# Nanobody mutations against a bacterial alpha/beta hydrolase fold protein

An aspartate on a surface helix, just ahead of a proline-containing loop, marks the site studied here. The target is a bacterial alpha/beta hydrolase fold-containing protein, possibly one domain of it, and the binder is a 112-residue nanobody. All structures and outcomes below come from computation, and none from experiment.

Target sequence: MAGHSLGGAIVQCLALRSPEWLTRIILVGTGARLRVAPAILDGLSCDPLPSVSDTSFKSAINIICDYAFGPSASPSLIQAAIEDFLKNRPEVFHGDYLACDQFDIMENIGQIRFPTLIISGAADTLTPVKYSEYLYTHIPEAEMSVIEEGGHMMGLEKPEEFTEKIKSFLFRNLQQ

Starting nanobody: EVQLVESGGGLVQAGGSLRLSCVASGITVSDRTIAWYRQPPGNERDWVATIARVSLYYADSVKGRFTVSRDNAKNTLYLQMNSLEPEDTATYYCWDRRSVIWGQGTLVTVSS

Computed backbone of the complex, before any changes:
């Protein structure tokens, strides 16, 4: 089972329940505790009326995308991401970011007993490498891979390297 | 209103040096991820270098020859270009990631 960012928090919560169908997990750009910058939360919490909230929402999306991509990500990739995020309703985005900000299982993370691949972007400023280092040091069967110059959106920024790290983990563990 | 204005382009002989400037207004350059791109004649824009708050990144084709820096007092980003080659001939742009704003560009021509 694989999860990115908030999806990674969901995968961690499921792994703590030790379901019989789960054999291994992949955690991408996430952590045992997630925090969101106040400027992002404030921009997402504006009045739901479209004409009043559009500027604050667009400003929050621009900040998120500024932090979400590594240094060499193309302007067209970033612009496409901004356009896609702006298609979401602000209240949905706000709910997701509130869930991230409230998520904390740091005291319980060592109870995860599954083989775990942790993938981090070295240029990720939304979920810094230190978040993945905490997961690596506290999950007993963890391994960690870092994508140099990769940001939070590392699967889009470095698709070949990202895919190879996943394939290497899955093929090595196929007999489990 | 965010504006970026490039300058310092010109004609230079191969092996020469040039320093480009990107003067910003409406933002504080120390708070931003700003990048240099270049568009060779008849080609797409290529990434050259990025300055983030604490980190510098360079395309492989310019590593060791180009240096990006900033002067916070002048709100200005610099691209120092050394050991120039004819393949470096392009219009050079700065780009602010957060605002998605480009400068107007400055032409660099490297003669053999």
């Amino acid at each position: 089972m694989a999860g990115h960012s908030l999806g990674g928090a969901i995968v961690q919560c499921l792994a703590l329940r030790s379901p019989e169908w789960l054999t291994r997990i992949i955690l991408v750009g996430t952590g045992a505790r997630l925090r969101v910058a106040p400027a992002i939360l404030d921009g997402l919490s504006c009045d739901p009326l479209p004409s009043v909230s559009d500027t604050s929402f667009k400003s929050a999306i621009n900040i998120i995308c500024d932090y979400a991509f590594g240094p060499s990500a193309s302007p067209s990739l970033i612009q496409a991401a901004i356009e896609d995020f702006l298609k979401n309703r602000p209240e949905v985005f706000h709910g997701d970011y509130l869930a991230c900000d409230q998520f904390d299982i740091m005291e319980n993370i060592g109870q995860i007993r599954f083989p775990t691949l942790i993938i981090s972007g070295a240029a990720d400023t939304l979920t810094p490498v230190k978040y993945s280092e905490y997961l690596y040091t506290h999950i007993p069967e963890a391994e960690m891979s870092v994508i140099e110059e990769g940001g939070h959106m590392m699967g889009l920024e470095k698709p070949e390297e990202f895919t190879e790290k996943i394939k290497s983990f899955l093929f090595r563990n196929l007999q489990q | 209103e965010v504006q970026l204005v490039e300058s310092g382009g010109g004609l230079v002989q191969a092996g020469g040096s040039l320093r480009l400037s990107c003067v910003a207004s409406g933002i504080t350059v120390s708070d931003r991820t700003i990048a240099w791109y270049r568009q060779p004649p008849g080609n797409e824009r290529d990434w050259v270098a990025t300055i983030a708050r604490v980190s510098l990144y360079y395309a492989d084709s310019v590593k060791g020859r180009f240096t990006v820096s900033r002067d916070n007092a002048k709100n200005t980003l610099y691209l120092q270009m050394n050991s120039l080659e004819p393949e470096d001939t392009a219009t050079y742009y700065c780009w602010d990631r957060r605002s998605v704003i480009w400068g107007q560009g400055t032409l660099v021509t490297v003669s053999s």

Residues are numbered sequentially along each chain, without an antibody numbering scheme. The aspartate is the target's D66, and the loop runs from F69 to S74.

In the starting nanobody's CDR3, R98 forms a salt bridge with D66 and contacts N62 and I63, while R97 hydrogen-bonds to the backbone of D66, F69 and G70. W95, also in CDR3, lies against the target's P75 and I78. The CDR2 residues T50 and Y57 meet P71, and the framework residues Y37, W47 and W102 cover the stretch from S72 to P75. Each step mutates the best design so far and is compared with it.

## A52→G

With A52→G in CDR2, the design ranks about the same. Neither residue makes a lasting contact with the target. The nanobody's R53 gains a salt bridge with D66 and its R97 reaches the target's F69, but these additions bring no net benefit, and alanine stays.

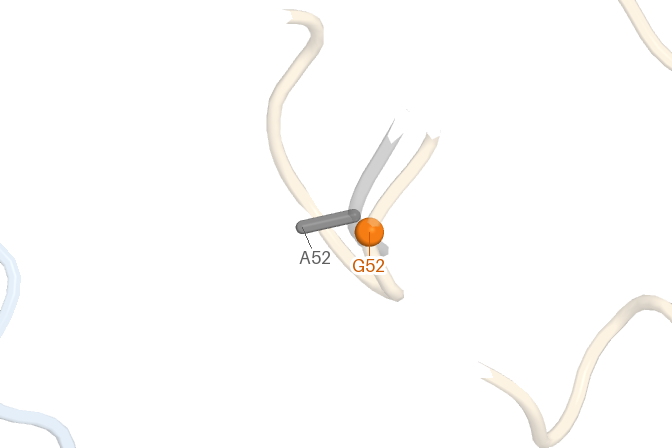
A52→G, with no target residue near enough to draw; close-ups show the old side chain in gray, the new one in orange and target residues in blue. Each close-up shows one of several predicted models, with close polar atoms joined by dashes; the discussion ignores those that don't recur across predictions.

## T33→S

The CDR1 mutation T33→S leaves the ranking essentially unchanged. Threonine and serine both only graze the target's D66. Serine keeps the hydroxyl and lacks a methyl group that apparently contributes little here. The starting design is retained.

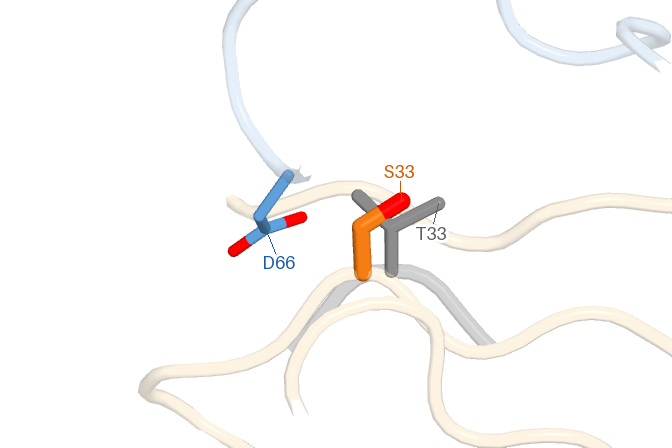
T33→S beside the target's D66.

## R97→N

R97→N in CDR3 ranks far worse. Arginine hydrogen-bonds to the target backbone at D66, F69 and G70 and rests against D66 and I78, whereas the asparagine variant cannot be placed reliably. Backbone carbonyls at the end of a helix suit a positive donor, and asparagine is probably too short, as well as uncharged, to serve them. The mutation is dropped.

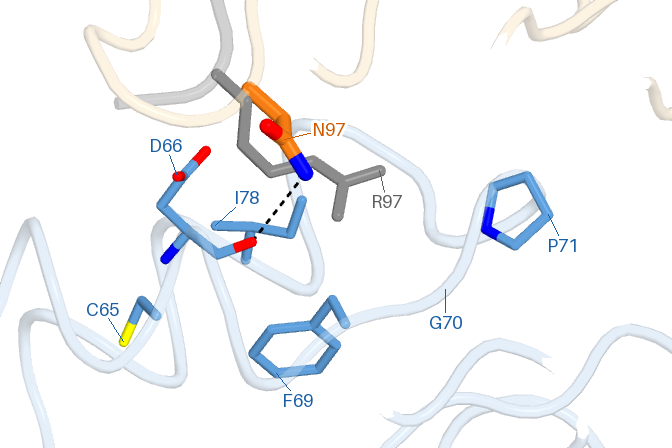
R97→N with the target's C65, D66, F69, G70, P71 and I78.

## R98→N and V100→Q

Together, the CDR3 mutations R98→N and V100→Q rank level with the best design so far. N98 still touches the target's N62, but arginine's backbone hydrogen bond to it, the I63 contact and the D66 salt bridge are gone. Q100 lies against Q79 and I82, which valine only brushes, and the nanobody's W47 gains a hydrogen bond to the P71 backbone. Losses and gains may cancel. Neither mutation is kept.

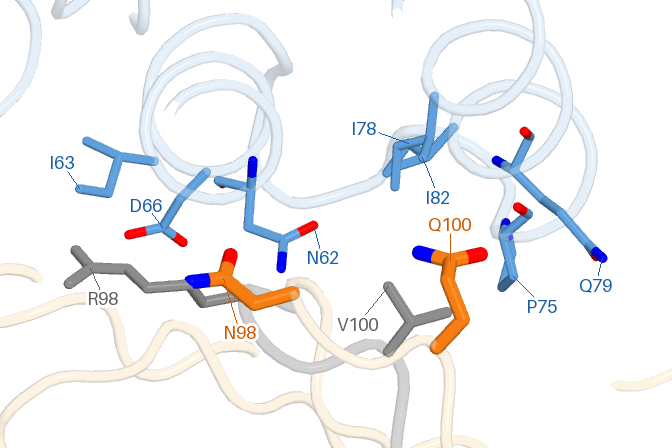
R98→N and V100→Q with the target's N62, I63, D66, P75, I78, Q79 and I82.

## R98→N

On its own, R98→N is inferior by the score. The model gives no dependable arrangement for the complex, plausibly because a short, neutral amide cannot replace arginine's pairing with the target's D66. Since the previous step differs only by V100→Q, glutamine appears to compensate for the loss there. R98 stays.

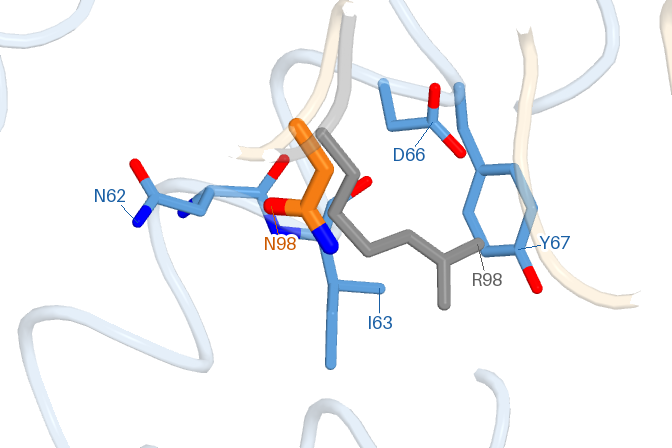
R98→N with the target's N62, I63, D66 and Y67.

## V54→T and V100→I

The design carrying V54→T in CDR2 and V100→I in CDR3 ranks better. Position 54 stays clear of the target with either residue. Isoleucine, one carbon larger than valine, settles against the target's I82, a suitably nonpolar partner. Elsewhere, the nanobody's T33 hydrogen-bonds to D66, W47 hydrogen-bonds to the P71 backbone, and R97 contacts F69.

The contacts make position 100 the likelier contributor, but this step cannot separate the mutations. Both are carried forward.

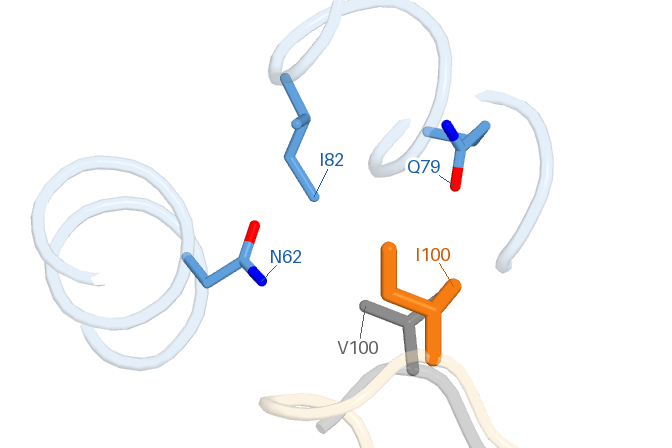
V100→I with the target's N62, Q79 and I82.

## R97→K

R97→K is superior by the score and becomes the best design so far. Lysine keeps the hydrogen bonds to the target backbone at D66 and F69, along with the contacts with D66, F69 and I78. It gives up the bond to G70 and adds a salt bridge with D66.

The improvement comes even though the nanobody's T33, Y37 and W47 lose their hydrogen bonds to D66, A73 and P71, respectively. Lysine preserves reach and positive charge, and its compact ammonium tip may fit this spot better than arginine's broad guanidinium group.

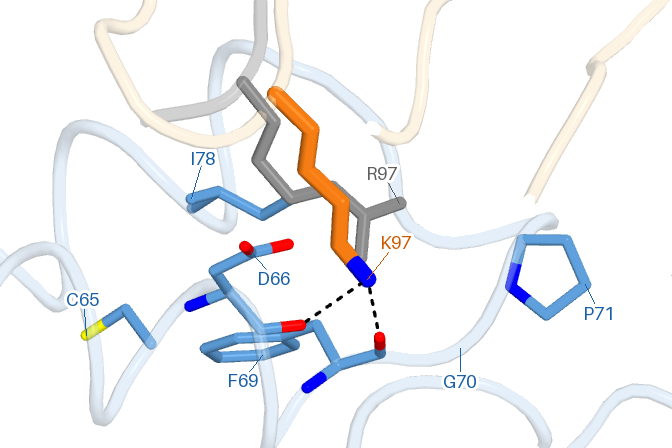
R97→K with the target's C65, D66, F69, G70, P71 and I78.

## T50→N and Y57→L

Pairing T50→N with Y57→L in CDR2 makes no clear difference to the ranking. Both original residues lie against the target's P71. Leucine maintains that contact, while asparagine only skims the ring. An aliphatic side chain seems able to stand in for tyrosine beside this proline, but the pair is not adopted.

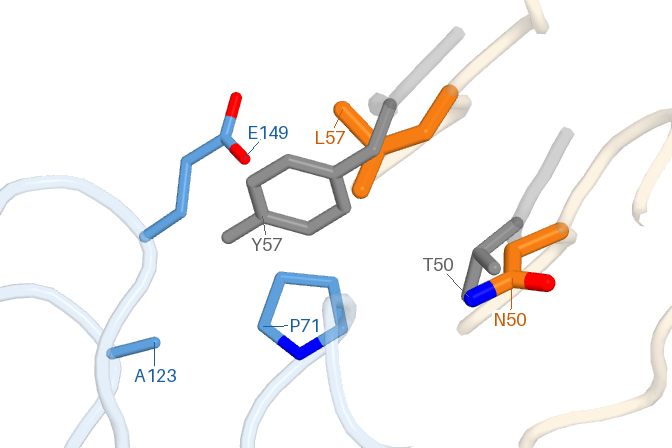
T50→N and Y57→L with the target's P71, A123 and E149.

## T33→F

Introducing T33→F in CDR1 makes the design rank worse. Threonine's marginal contact with the target's D66 gives way to phenylalanine lying against P71. Aromatic rings often pair well with proline, so the contact alone does not explain the decline. Given that serine is tolerated, the ring may be too bulky for this position. T33 remains.

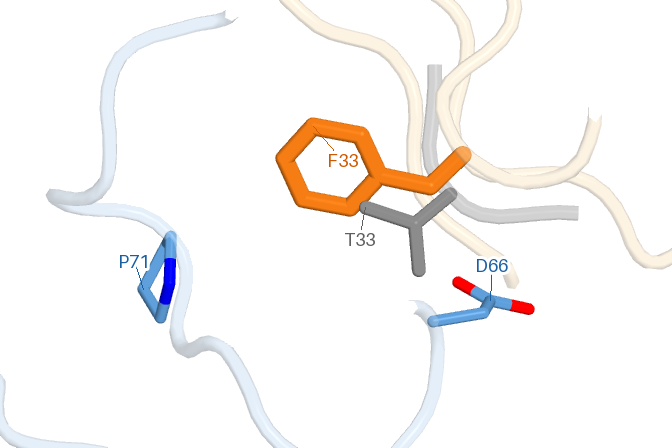
T33→F with the target's D66 and P71.

## K97→Y

By the score, K97→Y in CDR3 is far inferior. Lysine supplies backbone hydrogen bonds and a salt bridge at the target's D66, and with tyrosine the binding mode becomes uncertain. Tyrosine has length and a hydroxyl donor, but its rigid, neutral ring is presumably a poor substitute for a flexible cation. Lysine is kept.

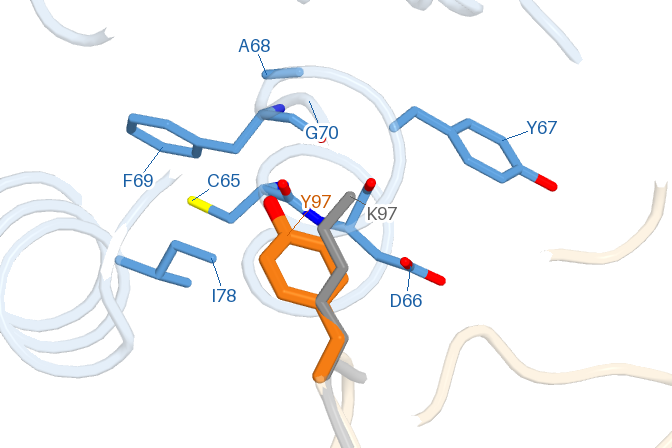
K97→Y, laid onto the earlier design's pose, with the target's C65, D66, Y67, A68, F69, G70 and I78.

## R98→Y

R98→Y, at the next CDR3 position, ranks far worse. Arginine contacts the target's N62 and I63 and pairs with D66, while the tyrosine variant yields no trustworthy placement. As with asparagine, the positive charge is lost, and the added ring may also be hard to accommodate against the helix. The mutation is discarded.

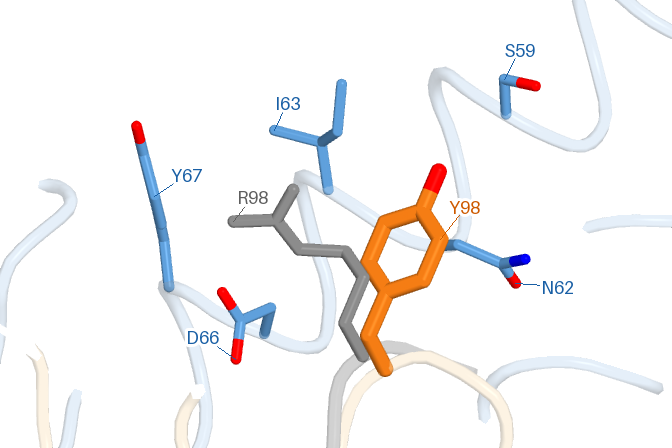
R98→Y with the target's S59, N62, I63, D66 and Y67.

## Y57→Q and I100→P

The ranking holds roughly steady with Y57→Q in CDR2 and I100→P in CDR3. Glutamine has only a faint contact with the target's P71, where tyrosine rests fully. Proline keeps isoleucine's contact with I82 but not the one with Q79. The backbone hydrogen bond to N62 passes from the nanobody's R98 to S99, suggesting that the loop adjusts to proline. Neither mutation is carried forward.

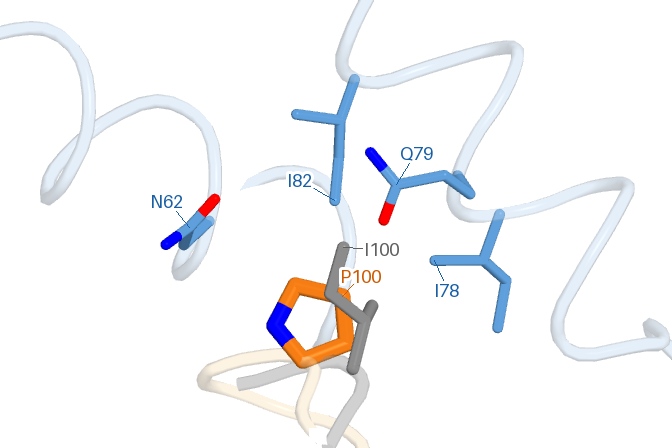
I100→P with the target's N62, I78, Q79 and I82.

## K97→L

With K97→L, the design ranks far worse. Leucine sits against the target's C65, D66 and I78, but its hydrocarbon side chain can form neither lysine's hydrogen bonds nor its salt bridge. New contacts from the nanobody's T33 to D66, W47 to P71 and R53 to Y67 do not make up the difference. Filling the space is evidently not enough, so K97 stays.

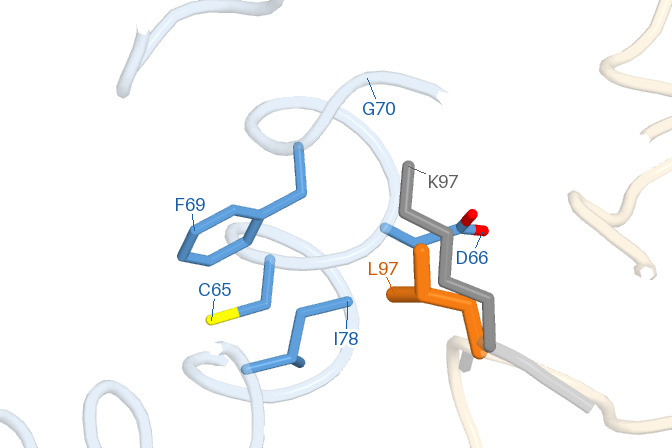
K97→L with the target's C65, D66, F69, G70 and I78.

## T50→L

T50→L in CDR2 is neither superior nor inferior by the score. Threonine lies against the target's P71, and leucine, though larger, makes only glancing contact. Together with the asparagine variant, this suggests that a close fit at position 50 is not essential. Threonine is retained.

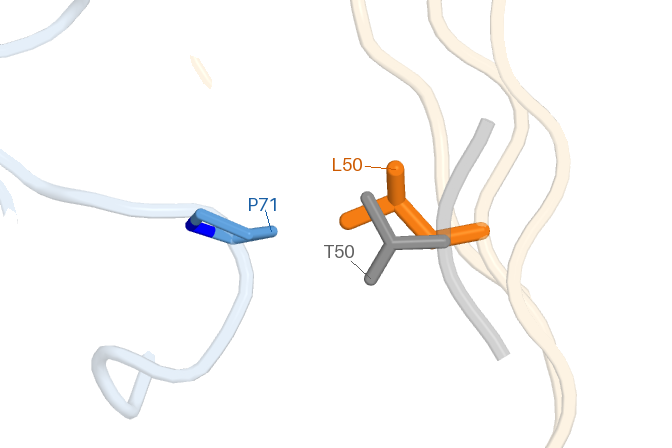
T50→L beside the target's P71.

## I100→L

I100→L in CDR3 ranks better and becomes the best design so far. Isoleucine rests against the target's Q79 and I82, whereas leucine lightly touches these and I78. The nanobody's W47 now lies against P71 and hydrogen-bonds to its backbone. Meanwhile, W95 loses contact with I78, K97 loses its salt bridge with D66, and R98 loses its backbone hydrogen bond to N62.

These contacts do not readily explain the gain. Moving the side-chain branch one carbon outward may let the nanobody settle differently against the target loop.

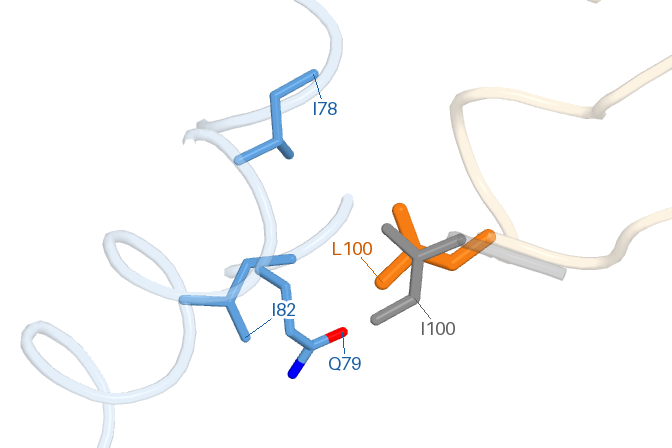
I100→L with the target's I78, Q79 and I82.

## S55→G

After S55→G in CDR2, the design ranks much as before. Neither serine nor glycine engages the target consistently. The nearby Y57 of the nanobody picks up a contact with the target's E149, without evident benefit, and serine stays.

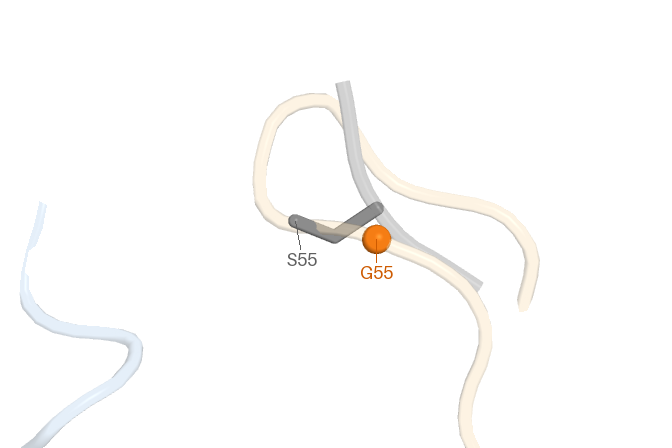
S55→G, with no target residue near enough to draw.

## T50→F and K97→H

The combination of T50→F in CDR2 and K97→H in CDR3 is far inferior by the score. Beforehand, T50 hydrogen-bonds to the target backbone at P71, and K97 does so at D66 and F69. Afterwards, the complex cannot be modelled with confidence. Histidine is shorter than lysine and mostly uncharged at neutral pH, which fits the earlier losses at position 97, but phenylalanine could also crowd P71. Their effects cannot be separated, and both are dropped.

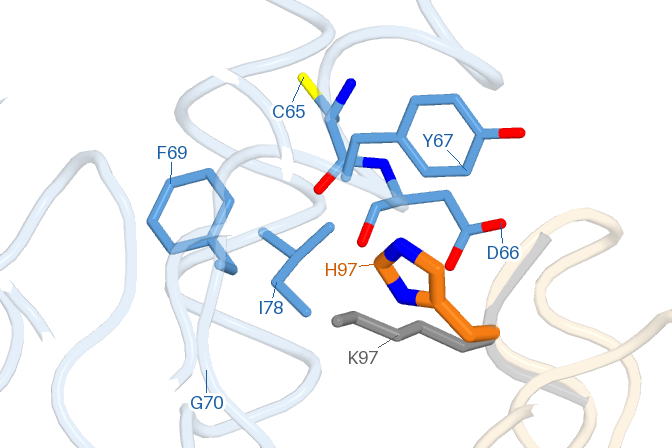
K97→H, laid onto the earlier design's pose, with the target's C65, D66, Y67, F69, G70 and I78.

## The final design and what the site favors

The best design overall carries V54→T, R97→K and V100→L, the last reached by way of isoleucine. It ranks far better than the start, and its predicted interface is moderately confident.

Final nanobody: EVQLVESGGGLVQAGGSLRLSCVASGITVSDRTIAWYRQPPGNERDWVATIARTSLYYADSVKGRFTVSRDNAKNTLYLQMNSLEPEDTATYYCWDKRSLIWGQGTLVTVSS

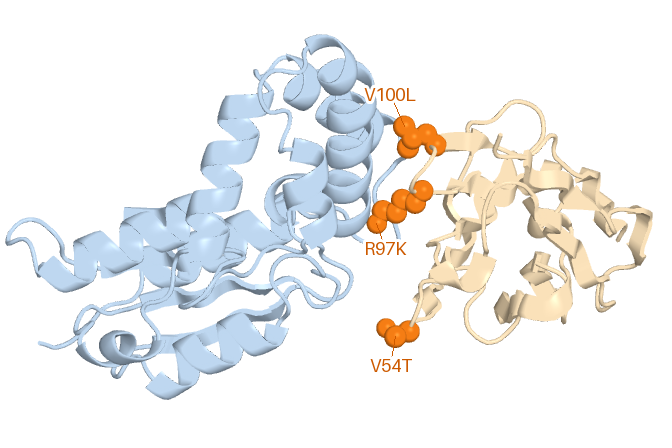
The whole final complex, with the target in pale blue, the nanobody in pale orange and side chains that differ from the start as orange spheres.

The predictions favor long, positively charged side chains at nanobody positions 97 and 98, facing the target's D66. Lysine is preferred at 97, where it hydrogen-bonds to the backbone of D66 and F69 and lies against I78. Arginine is preferred at 98, where it supplies the final design's salt bridge. At position 100, beside the target's I78, Q79 and I82, leucine is favored over isoleucine, although its contacts are light.

The rest of the modelled interface is largely aromatic. The nanobody's Y37, W95 and W102 surround the target's P75, and W47 meets P71 and S72, though none of the four is tested by mutation. Positions 50 and 57, also at P71, accept the medium-sized replacements tried, and glycine at 52 or 55 changes little.

The predictions favor keeping position 33 small, and they argue most strongly against neutral replacements at 97 and 98, whether polar, aliphatic or aromatic. The one such replacement tolerated is N98, and only alongside Q100.